# Fitting a minibinder to an HscB homolog

How can a small protein cover a surface that is partly oily and partly charged? That is the problem posed by this site on a gammaproteobacterial homolog of the co-chaperone HscB, where leucines, isoleucines and phenylalanines lie among acidic and basic side chains. The binder has 69 residues and approaches with two helices joined by a loop.

Target sequence: MESFFSKDYFQLFNFPAVYDIDRGVLTQRYRDMQGLIHPDRFVNATDKERRISMQLTALINEAYNVLKSPLARARYLLQLRGIDIDDSVTSKDIEFLTEQIELRERLEEAQNSAHAEQALMQLAGELQQRLRGLQLALEEAFLDAAADALVKAHRLYDEMQFISRLNDELDEIEDAFN

Starting binder: SRLSAEEEEEEEARLRFLEEGVELIKVFFAAVRAADGDDDDEEDVERETQILKDIEVDALEEYDRRRRQ

A model of the two together, with the target as the first chain:
């Protein structure tokens, strides 16, 4: 009972701990909570009560930012399931490492192409389609009761993290063309 | 006018979430009070009760206003 902060981020917004949540409902609930704890209500509060309000606001903002992001949501859900995610550890999955090398080469090739802007835009579309596929696979993996489902979910997260980083690099390169 | 069954269910879920949000704030206030080791000062309890009442009243008024649109 004294473990108020033991509520996970899904519980704060009245969601089950599943990957597929309605982002529109999440945003609505976030806005409703912000309205309940808006700083204007605490203008005449004591310094202690104002500190409490700031701490609660920070918690709600963190939970919202994590759940609204497909990548952060997956990472958080893995942690809830007892998987220790260390982003600094390099995967030893040879198939995954090979994919990373191939995608890096495709990015370099597109960037140095005679039609670089078109090639980069086409690659961006492929990466976005890949991310959507990874999100659907994560939905399935987190609902799967099979013994290896969390191992699969972890692998999907690692790939999503890599694709997201590559997409960010691509966005930076496209900004340089303007 | 008249909401669909799906829209009515969502509005009821939103009301329940607002009510649970008020309860969350109550529990948060109590947890911080316990961590500080402060006595249950009658003045502090009354002030916190009034803040929570104001929040609940405003949430219900906002809910009622939106249903009238």
């Amino acid at each position: 009972m004294e473990s108020f902060f033991s509520k996970d981020y899904f519980q704060l917004f009245n969601f089950p701990a599943v990957y597929d949540i309605d982002r529109g409902v999440l945003t609505q609930r976030y806005r409703d909570m912000q309205g309940l704890i808006h700083p204007d209500r605490f203008v005449n509060a004591t310094d202690k009560e104002r500190r409490i309000s700031m701490q609660l606001t920070a918690l709600i903002n963190e939970a919202y930012n994590v759940l609204k992001s497909p990548l952060a949501r997956a990472r958080y859900l893995l942690q809830l399931r007892g998987i220790d995610i260390d982003d600094s550890v390099t995967s030893k999955d040879i198939e995954f490492l090979t994919e990373q090398i191939e995608l890096r080469e495709r990015l370099e090739e597109a960037q140095n192409s005679a039609h670089a802007e078109q090639a980069l835009m086409q690659l961006a579309g492929e990466l976005q389609q890949r991310l959507r596929g990874l999100q659907l696979a994560l939905e399935e993996a987190f609902l799967d009761a099979a013994a290896d489902a969390l191992v699969k979910a972890h692998r999907l997260y690692d790939e999503m993290q890599f694709i997201s980083r590559l997409n960010d690099e691509l966005d930076e390169i496209e900004d340089a063309f303007n | 006018s008249r909401l669909s069954a799906e829209e009515e269910e969502e509005e009821e879920a939103r009301l329940r979430f607002l009510e649970e949000g008020v309860e969350l704030i109550k529990v948060f206030f109590a947890a911080v009070r316990a961590a500080d080791g402060d006595d249950d000062d009658e003045e502090d309890v009354e002030r916190e009760t009034q803040i929570l009442k104001d929040i609940e009243v405003d949430a219900l008024e906002e809910y009622d206003r939106r249903r009238r649109q």

All structures and binding effects here are computed predictions, not experimental findings. Every swap is in the binder, and each mutant is made from, and compared with, the best design so far.

## The middle of helix 1

Is the I25→F mutant a weaker or stronger partner for the target?

Prediction: Weaker, it appears. The binder's I25 nestles against the target's L36, I37 and L56. Phenylalanine is also hydrophobic, but its broad ring may not fit there, and the mutant has no reliable modelled pose.

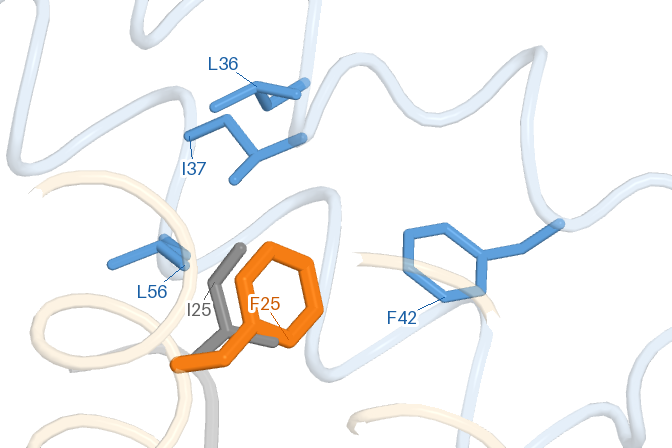
I25→F beside the target's L36, I37, F42 and L56, with the old side chain gray, the new one orange and target residues blue. In every panel, a dashed line is a polar contact in that particular model; only those that persist from model to model count as bonds in the text.

Is I25→V predicted to strengthen or weaken binding?

Prediction: It is expected to weaken it. Valine keeps isoleucine's branching but is a carbon shorter, so it may fall short of the same target patch. Its placement is uncertain too, and I25 stays.

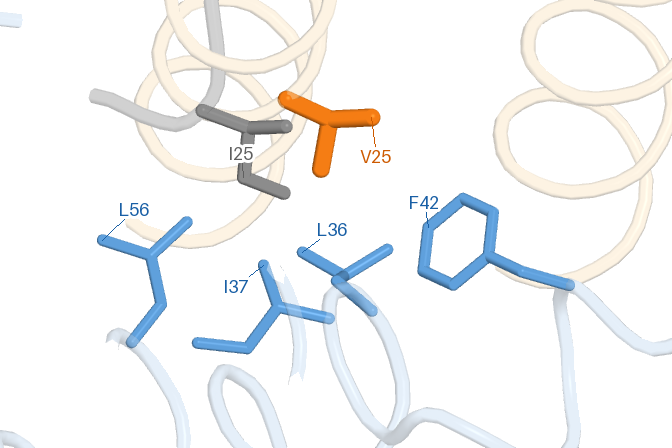
I25→V with the target's L36, I37, F42 and L56.

Consider E10→Q, I25→M and R47→L together. Do they raise, lower or preserve binding?

Prediction: They lower the modelled binding. Beforehand, the binder's E10 only grazes the target's Q28, while R47, on helix 2, forms a salt bridge with the target's E49. Losing that pair, or putting flexible methionine into the hydrophobic patch, could matter, but no dependable pose emerges and the swaps cannot be separated.

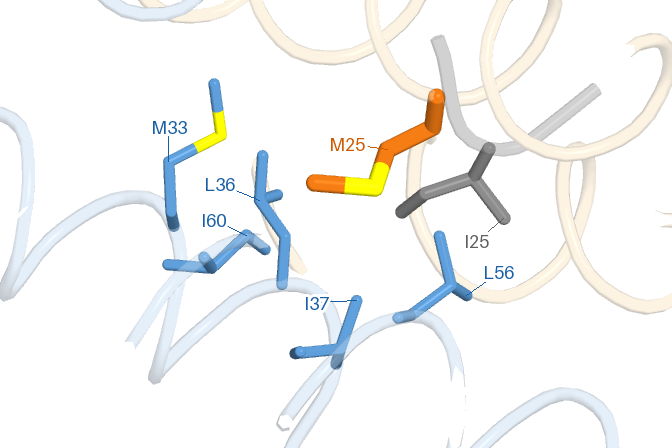
I25→M among the target's M33, L36, I37, L56 and I60.

## Late helix 1 and neighboring helix 2

Does V32→T make a weaker or stronger partner?

Prediction: Much stronger, it appears. The binder's V32, late in helix 1, rests on the target's I52. Threonine keeps that contact and also reaches the target's M1. It resembles valine in shape but carries a hydroxyl, which may suit the edge of a hydrophobic patch.

Elsewhere, the binder's V22, F29 and D40 gain contacts with the target's L36, S53 and K48, respectively, while R47 stops lying against the target's E49. The benefit may therefore be spread across the interface. This mutant becomes the best design so far.

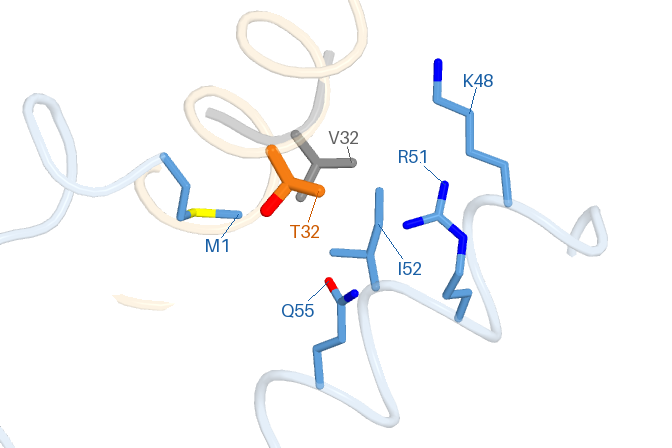
V32→T near the target's M1, K48, R51, I52 and Q55.

Is I55→V predicted to strengthen or weaken binding?

Prediction: It is expected to weaken it sharply. From helix 2, the binder's I55 touches the target's L36 and R41. Shortening it plausibly leaves a gap, although the mutant's position is too uncertain to show one. I55 is retained.

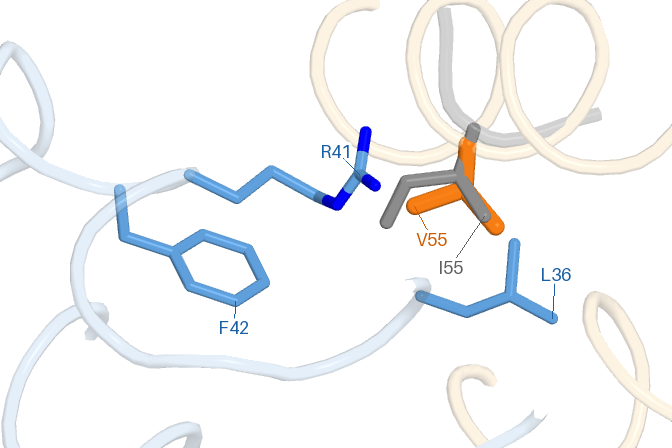
I55→V facing the target's L36, R41 and F42.

Consider V27→R, R47→V and E48→H. Do they raise, lower or preserve binding?

Prediction: They lower the computed binding. On helix 1, R27 leans on the target's F5 just as valine does. On helix 2, V47 only brushes the target's A45 and T46, whereas arginine sits firmly against T46. H48 replaces a like-charge encounter with the target's E49 by a hydrogen bond, and the binder's R14 gains packing against the target's Q28 and D32. These mostly favorable-looking contacts do not explain the decline, and the set is dropped.

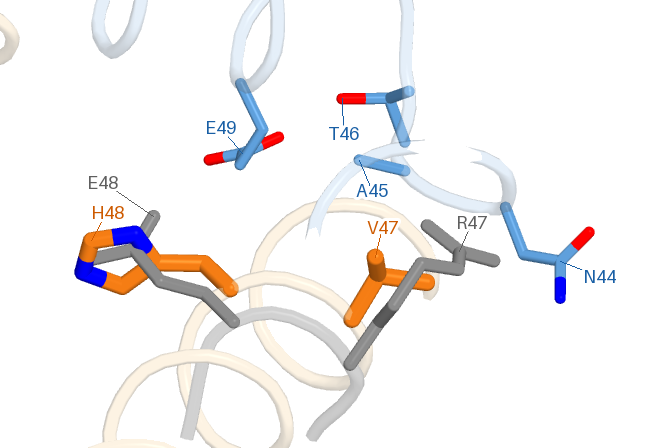
R47→V and E48→H by the target's N44, A45, T46 and E49.

Is the A35→L mutant a weaker or stronger partner?

Prediction: Far weaker, it appears. The binder's A35, near the end of helix 1, has only glancing contact with the target's M1. Leucine offers more hydrophobic surface, yet no trustworthy pose results. There may be too little room for it, so alanine stays.

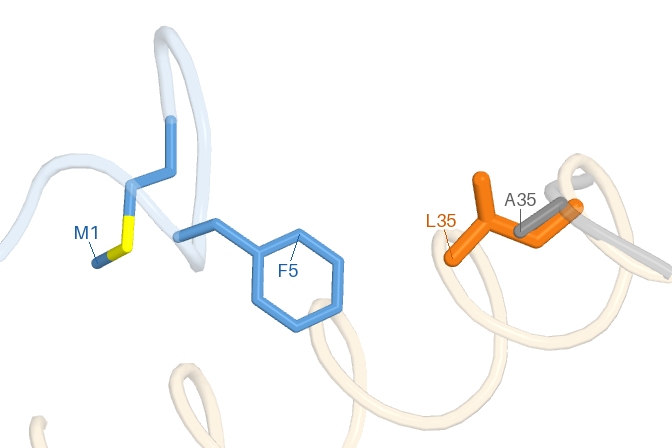
A35→L near the target's M1 and F5.

Are I25→W, F29→M and R47→A predicted to strengthen or weaken binding?

Prediction: They are expected to weaken it greatly. In the best design so far, I25 meets the target's M33, L36, I37 and L56; F29 covers its F42, E49, I52 and S53; and R47 touches its T46. The mutant cannot be placed with confidence. Bulky tryptophan fits the pattern of poorly tolerated swaps at position 25, but the lost ring or arginine could also contribute.

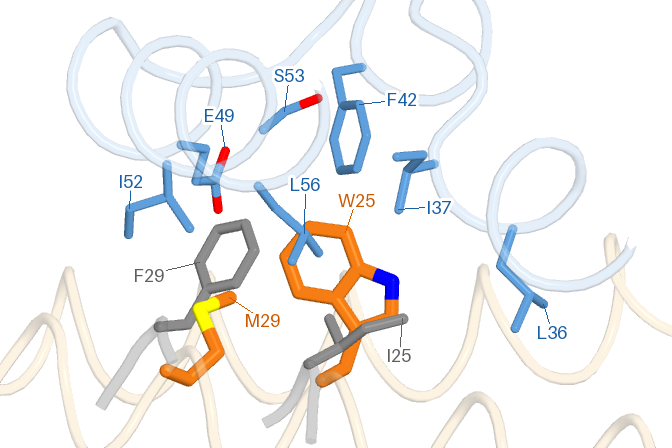
I25→W and F29→M with the target's L36, I37, F42, E49, I52, S53 and L56.

## Along helix 1 and its polar rim

Consider E20→D. Does it raise, lower or preserve binding?

Prediction: It lowers the modelled binding. Both acids hydrogen-bond to the target's N14. With aspartate, the binder's L24 and R47 gain contacts with the target's M33 and E49, while D40 loses its salt bridge to the target's K48. The shorter side chain may shift the binder, but the contacts give no clear cause. E20 remains.

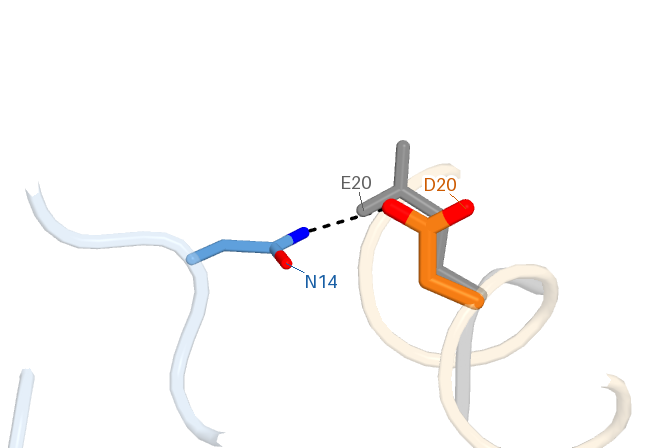
E20→D next to the target's N14.

Do G21→S, V22→L and K53→A make a weaker or stronger partner?

Prediction: Stronger, it appears. S21, like glycine, only skims the target's M33 and L36, and L22, like valine, lies against L36. Position 53, on helix 2, has no lasting target contact in either form. In the binder's loop, D38 takes over from D40 in pairing with the target's K48, while the binder's F17 and L18 lose contact with the target's D32.

Each new residue generally favors a helix more than the one it replaces, so a steadier binder is a possible explanation. No single swap can be credited, and all three are carried forward.

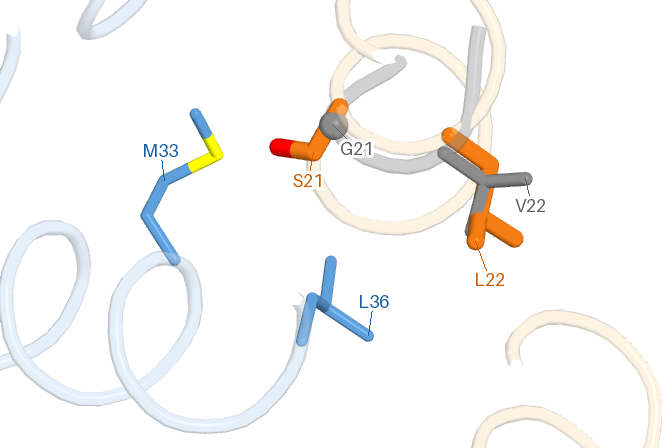
G21→S and V22→L beside the target's M33 and L36.

Is L24→E predicted to strengthen or weaken binding?

Prediction: It is expected to weaken it severely. The binder's L24 tucks against the target's F5, K7 and L12. Glutamate could in principle pair with the lysine, but burying its charge beside phenylalanine and leucine is probably costly. No convincing pose is found, and L24 stays.

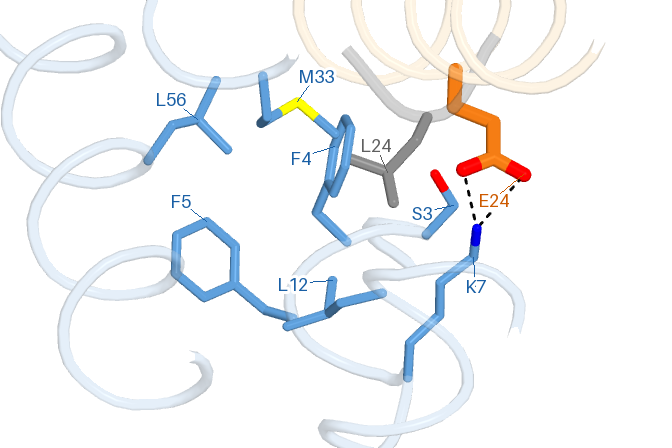
L24→E among the target's S3, F4, F5, K7, L12, M33 and L56.

Consider R14→I. Does it raise, lower or preserve binding?

Prediction: It lowers the computed binding by a wide margin. The binder's R14 lies along the target's Q28 and forms a salt bridge with its D32. Isoleucine has neither the reach nor the charge for this, which may be why the mutant finds no settled position. Arginine is kept.

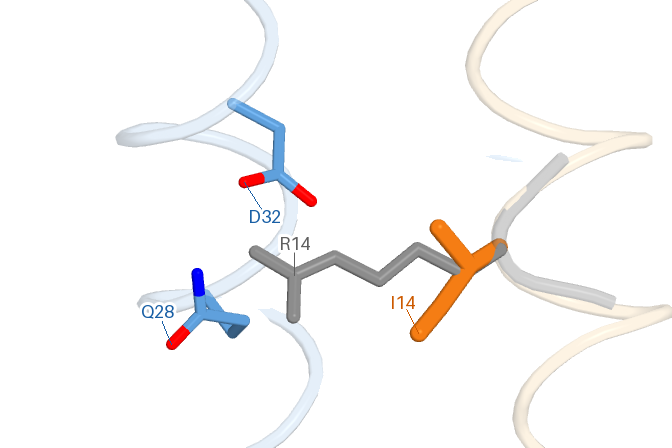
R14→I opposite the target's Q28 and D32.

Is the mutant with F17→E, D36→Y and D38→E a weaker or stronger partner?

Prediction: Weaker, it appears. The binder's F17 spreads across the target's F13, N14, R29 and M33, whereas E17 offers just a salt bridge to R29. At the end of helix 1, Y36 trades a salt bridge with the target's R51 for a hydrogen bond to its Q55. In the loop, E38 pairs with both K48 and R51 of the target, and D40 regains K48, but F29 loses the target's E49. The added charge pairs may not repay the lost aromatic packing, though no swap is tested alone. None is kept.

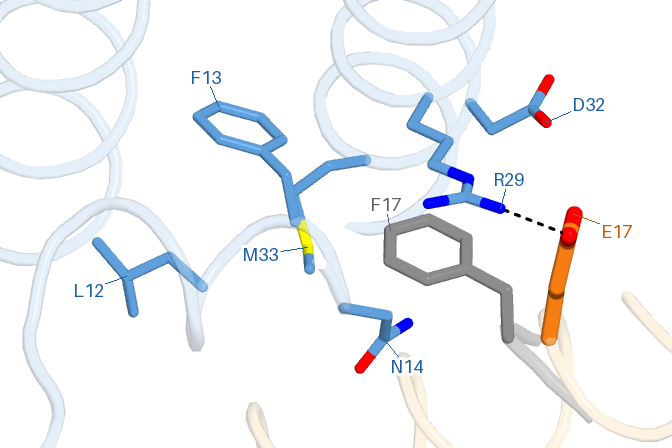
F17→E with the target's L12, F13, N14, R29, D32 and M33.

Is V27→P predicted to strengthen or weaken binding?

Prediction: It is expected to weaken it drastically. The binder's V27 now touches the target's F4 and F5 only lightly, so there is little direct contact to lose. Proline, however, lacks the backbone NH that a helix needs and probably distorts helix 1. The mutant has no reliable pose and is set aside.

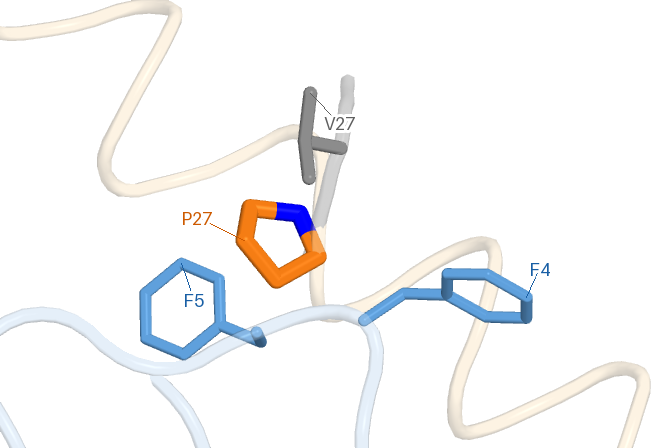
V27→P laid onto the earlier design's pose, near the target's F4 and F5.

Consider R14→Y, L24→I and D58→V. Do they raise, lower or preserve binding?

Prediction: They lower the modelled binding steeply. Y14 touches and hydrogen-bonds to the target's D32 but cannot reproduce arginine's salt bridge. I24 keeps the target's K7 and L12 while exchanging F5 for M33. On helix 2, V58 rests on the target's R41 where aspartate forms a salt bridge.

Neighbors shift too: the binder's E20 moves from the target's N14 to K7, and L18 leaves the target's L36. Losing arginine is a plausible contributor, given R14→I, but the other swaps may share the cost. All are dropped.

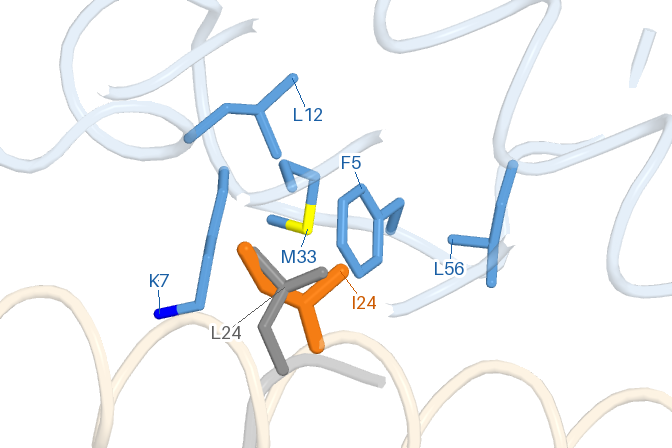
L24→I among the target's F5, K7, L12, M33 and L56.

## Around the target's F42

Do F28→I, F29→H and I55→V make a weaker or stronger partner?

Prediction: Much weaker, it appears. The binder's F28 meets the target's F5, I52, Q55 and L56, while F29 and I55 both reach the target's F42. The swaps shrink these side chains and make position 29 more polar, and the mutant's placement is unresolved. Because I55→V is already damaging alone in an earlier design, the cost of changing the rings is unknown. The originals stay.

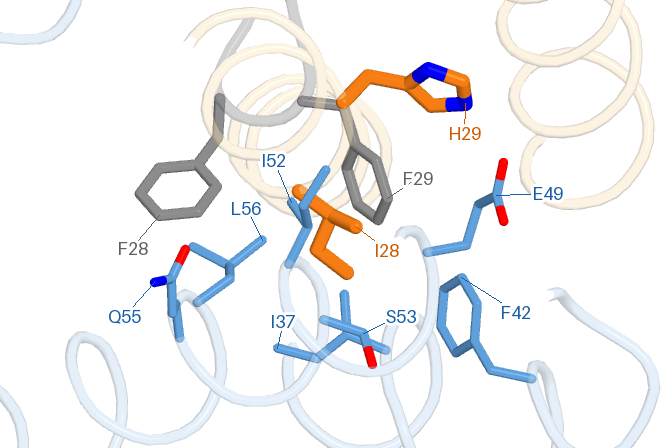
F28→I and F29→H laid onto the earlier design's pose, with the target's I37, F42, E49, I52, S53, Q55 and L56.

Is I51→L predicted to strengthen or weaken binding?

Prediction: It is expected to strengthen it. On helix 2, I51 touches the target's F42 and A45, whereas L51 touches F42 and E49. Leucine is the same size but branches farther from the backbone, which may improve both the fit and the helix. The binder's E62 replaces D58 as the salt-bridge partner of the target's R41, while I55 loses the target's L36 and R33 loses its pairing with the target's E49. The swap is kept.

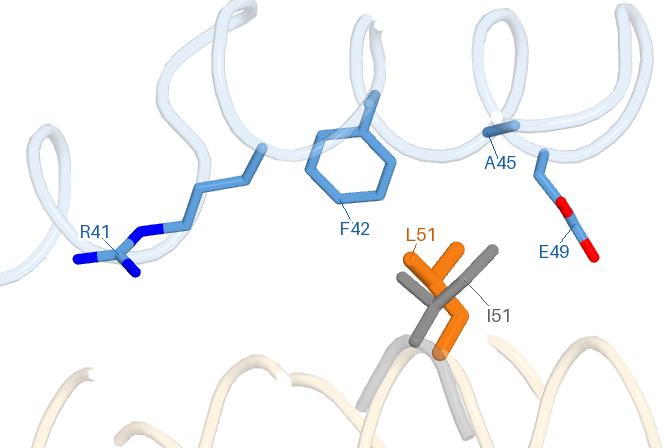
I51→L beside the target's R41, F42, A45 and E49.

## The whole interface

The overall best design carries G21→S, V22→L, V32→T, I51→L and K53→A. It is predicted to bind far better than the starting binder, and its modelled interface is confident.

Final binder: SRLSAEEEEEEEARLRFLEESLELIKVFFAATRAADGDDDDEEDVERETQLLADIEVDALEEYDRRRRQ

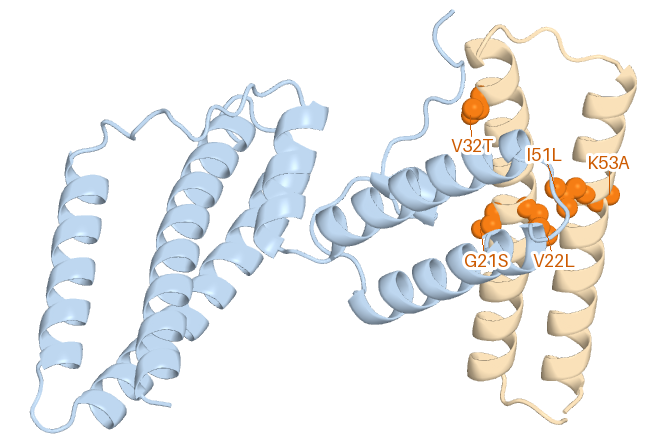
The final complex, with the target pale blue, the binder pale orange and side chains that differ from the start as orange spheres.

What does this target want from a binder? The predictions favor a closely fitted hydrophobic center: isoleucine at 25 against the target's L36, I37 and L56, leucine at 24 against its F5 and L12, and leucine at 51 and isoleucine at 55 against its F42. Phenylalanines at 17, 28 and 29 supply broad contacts, although they are only ever replaced alongside other swaps. S21, L22 and A53 are favored as a group.

At the rim, the predictions favor arginine at 14 for the target's D32, glutamate at 20 for its N14, and threonine at 32 beside its I52. Binder acids at 36, 38, 40 and 62 complement the target's R51, K48 and R41 in the final model, though their individual value is untested.

The predictions argue against shortening I25 or I55, adding bulk at 25 or 35, placing an acid at 24, removing the positive charge at 14, or putting proline inside helix 1.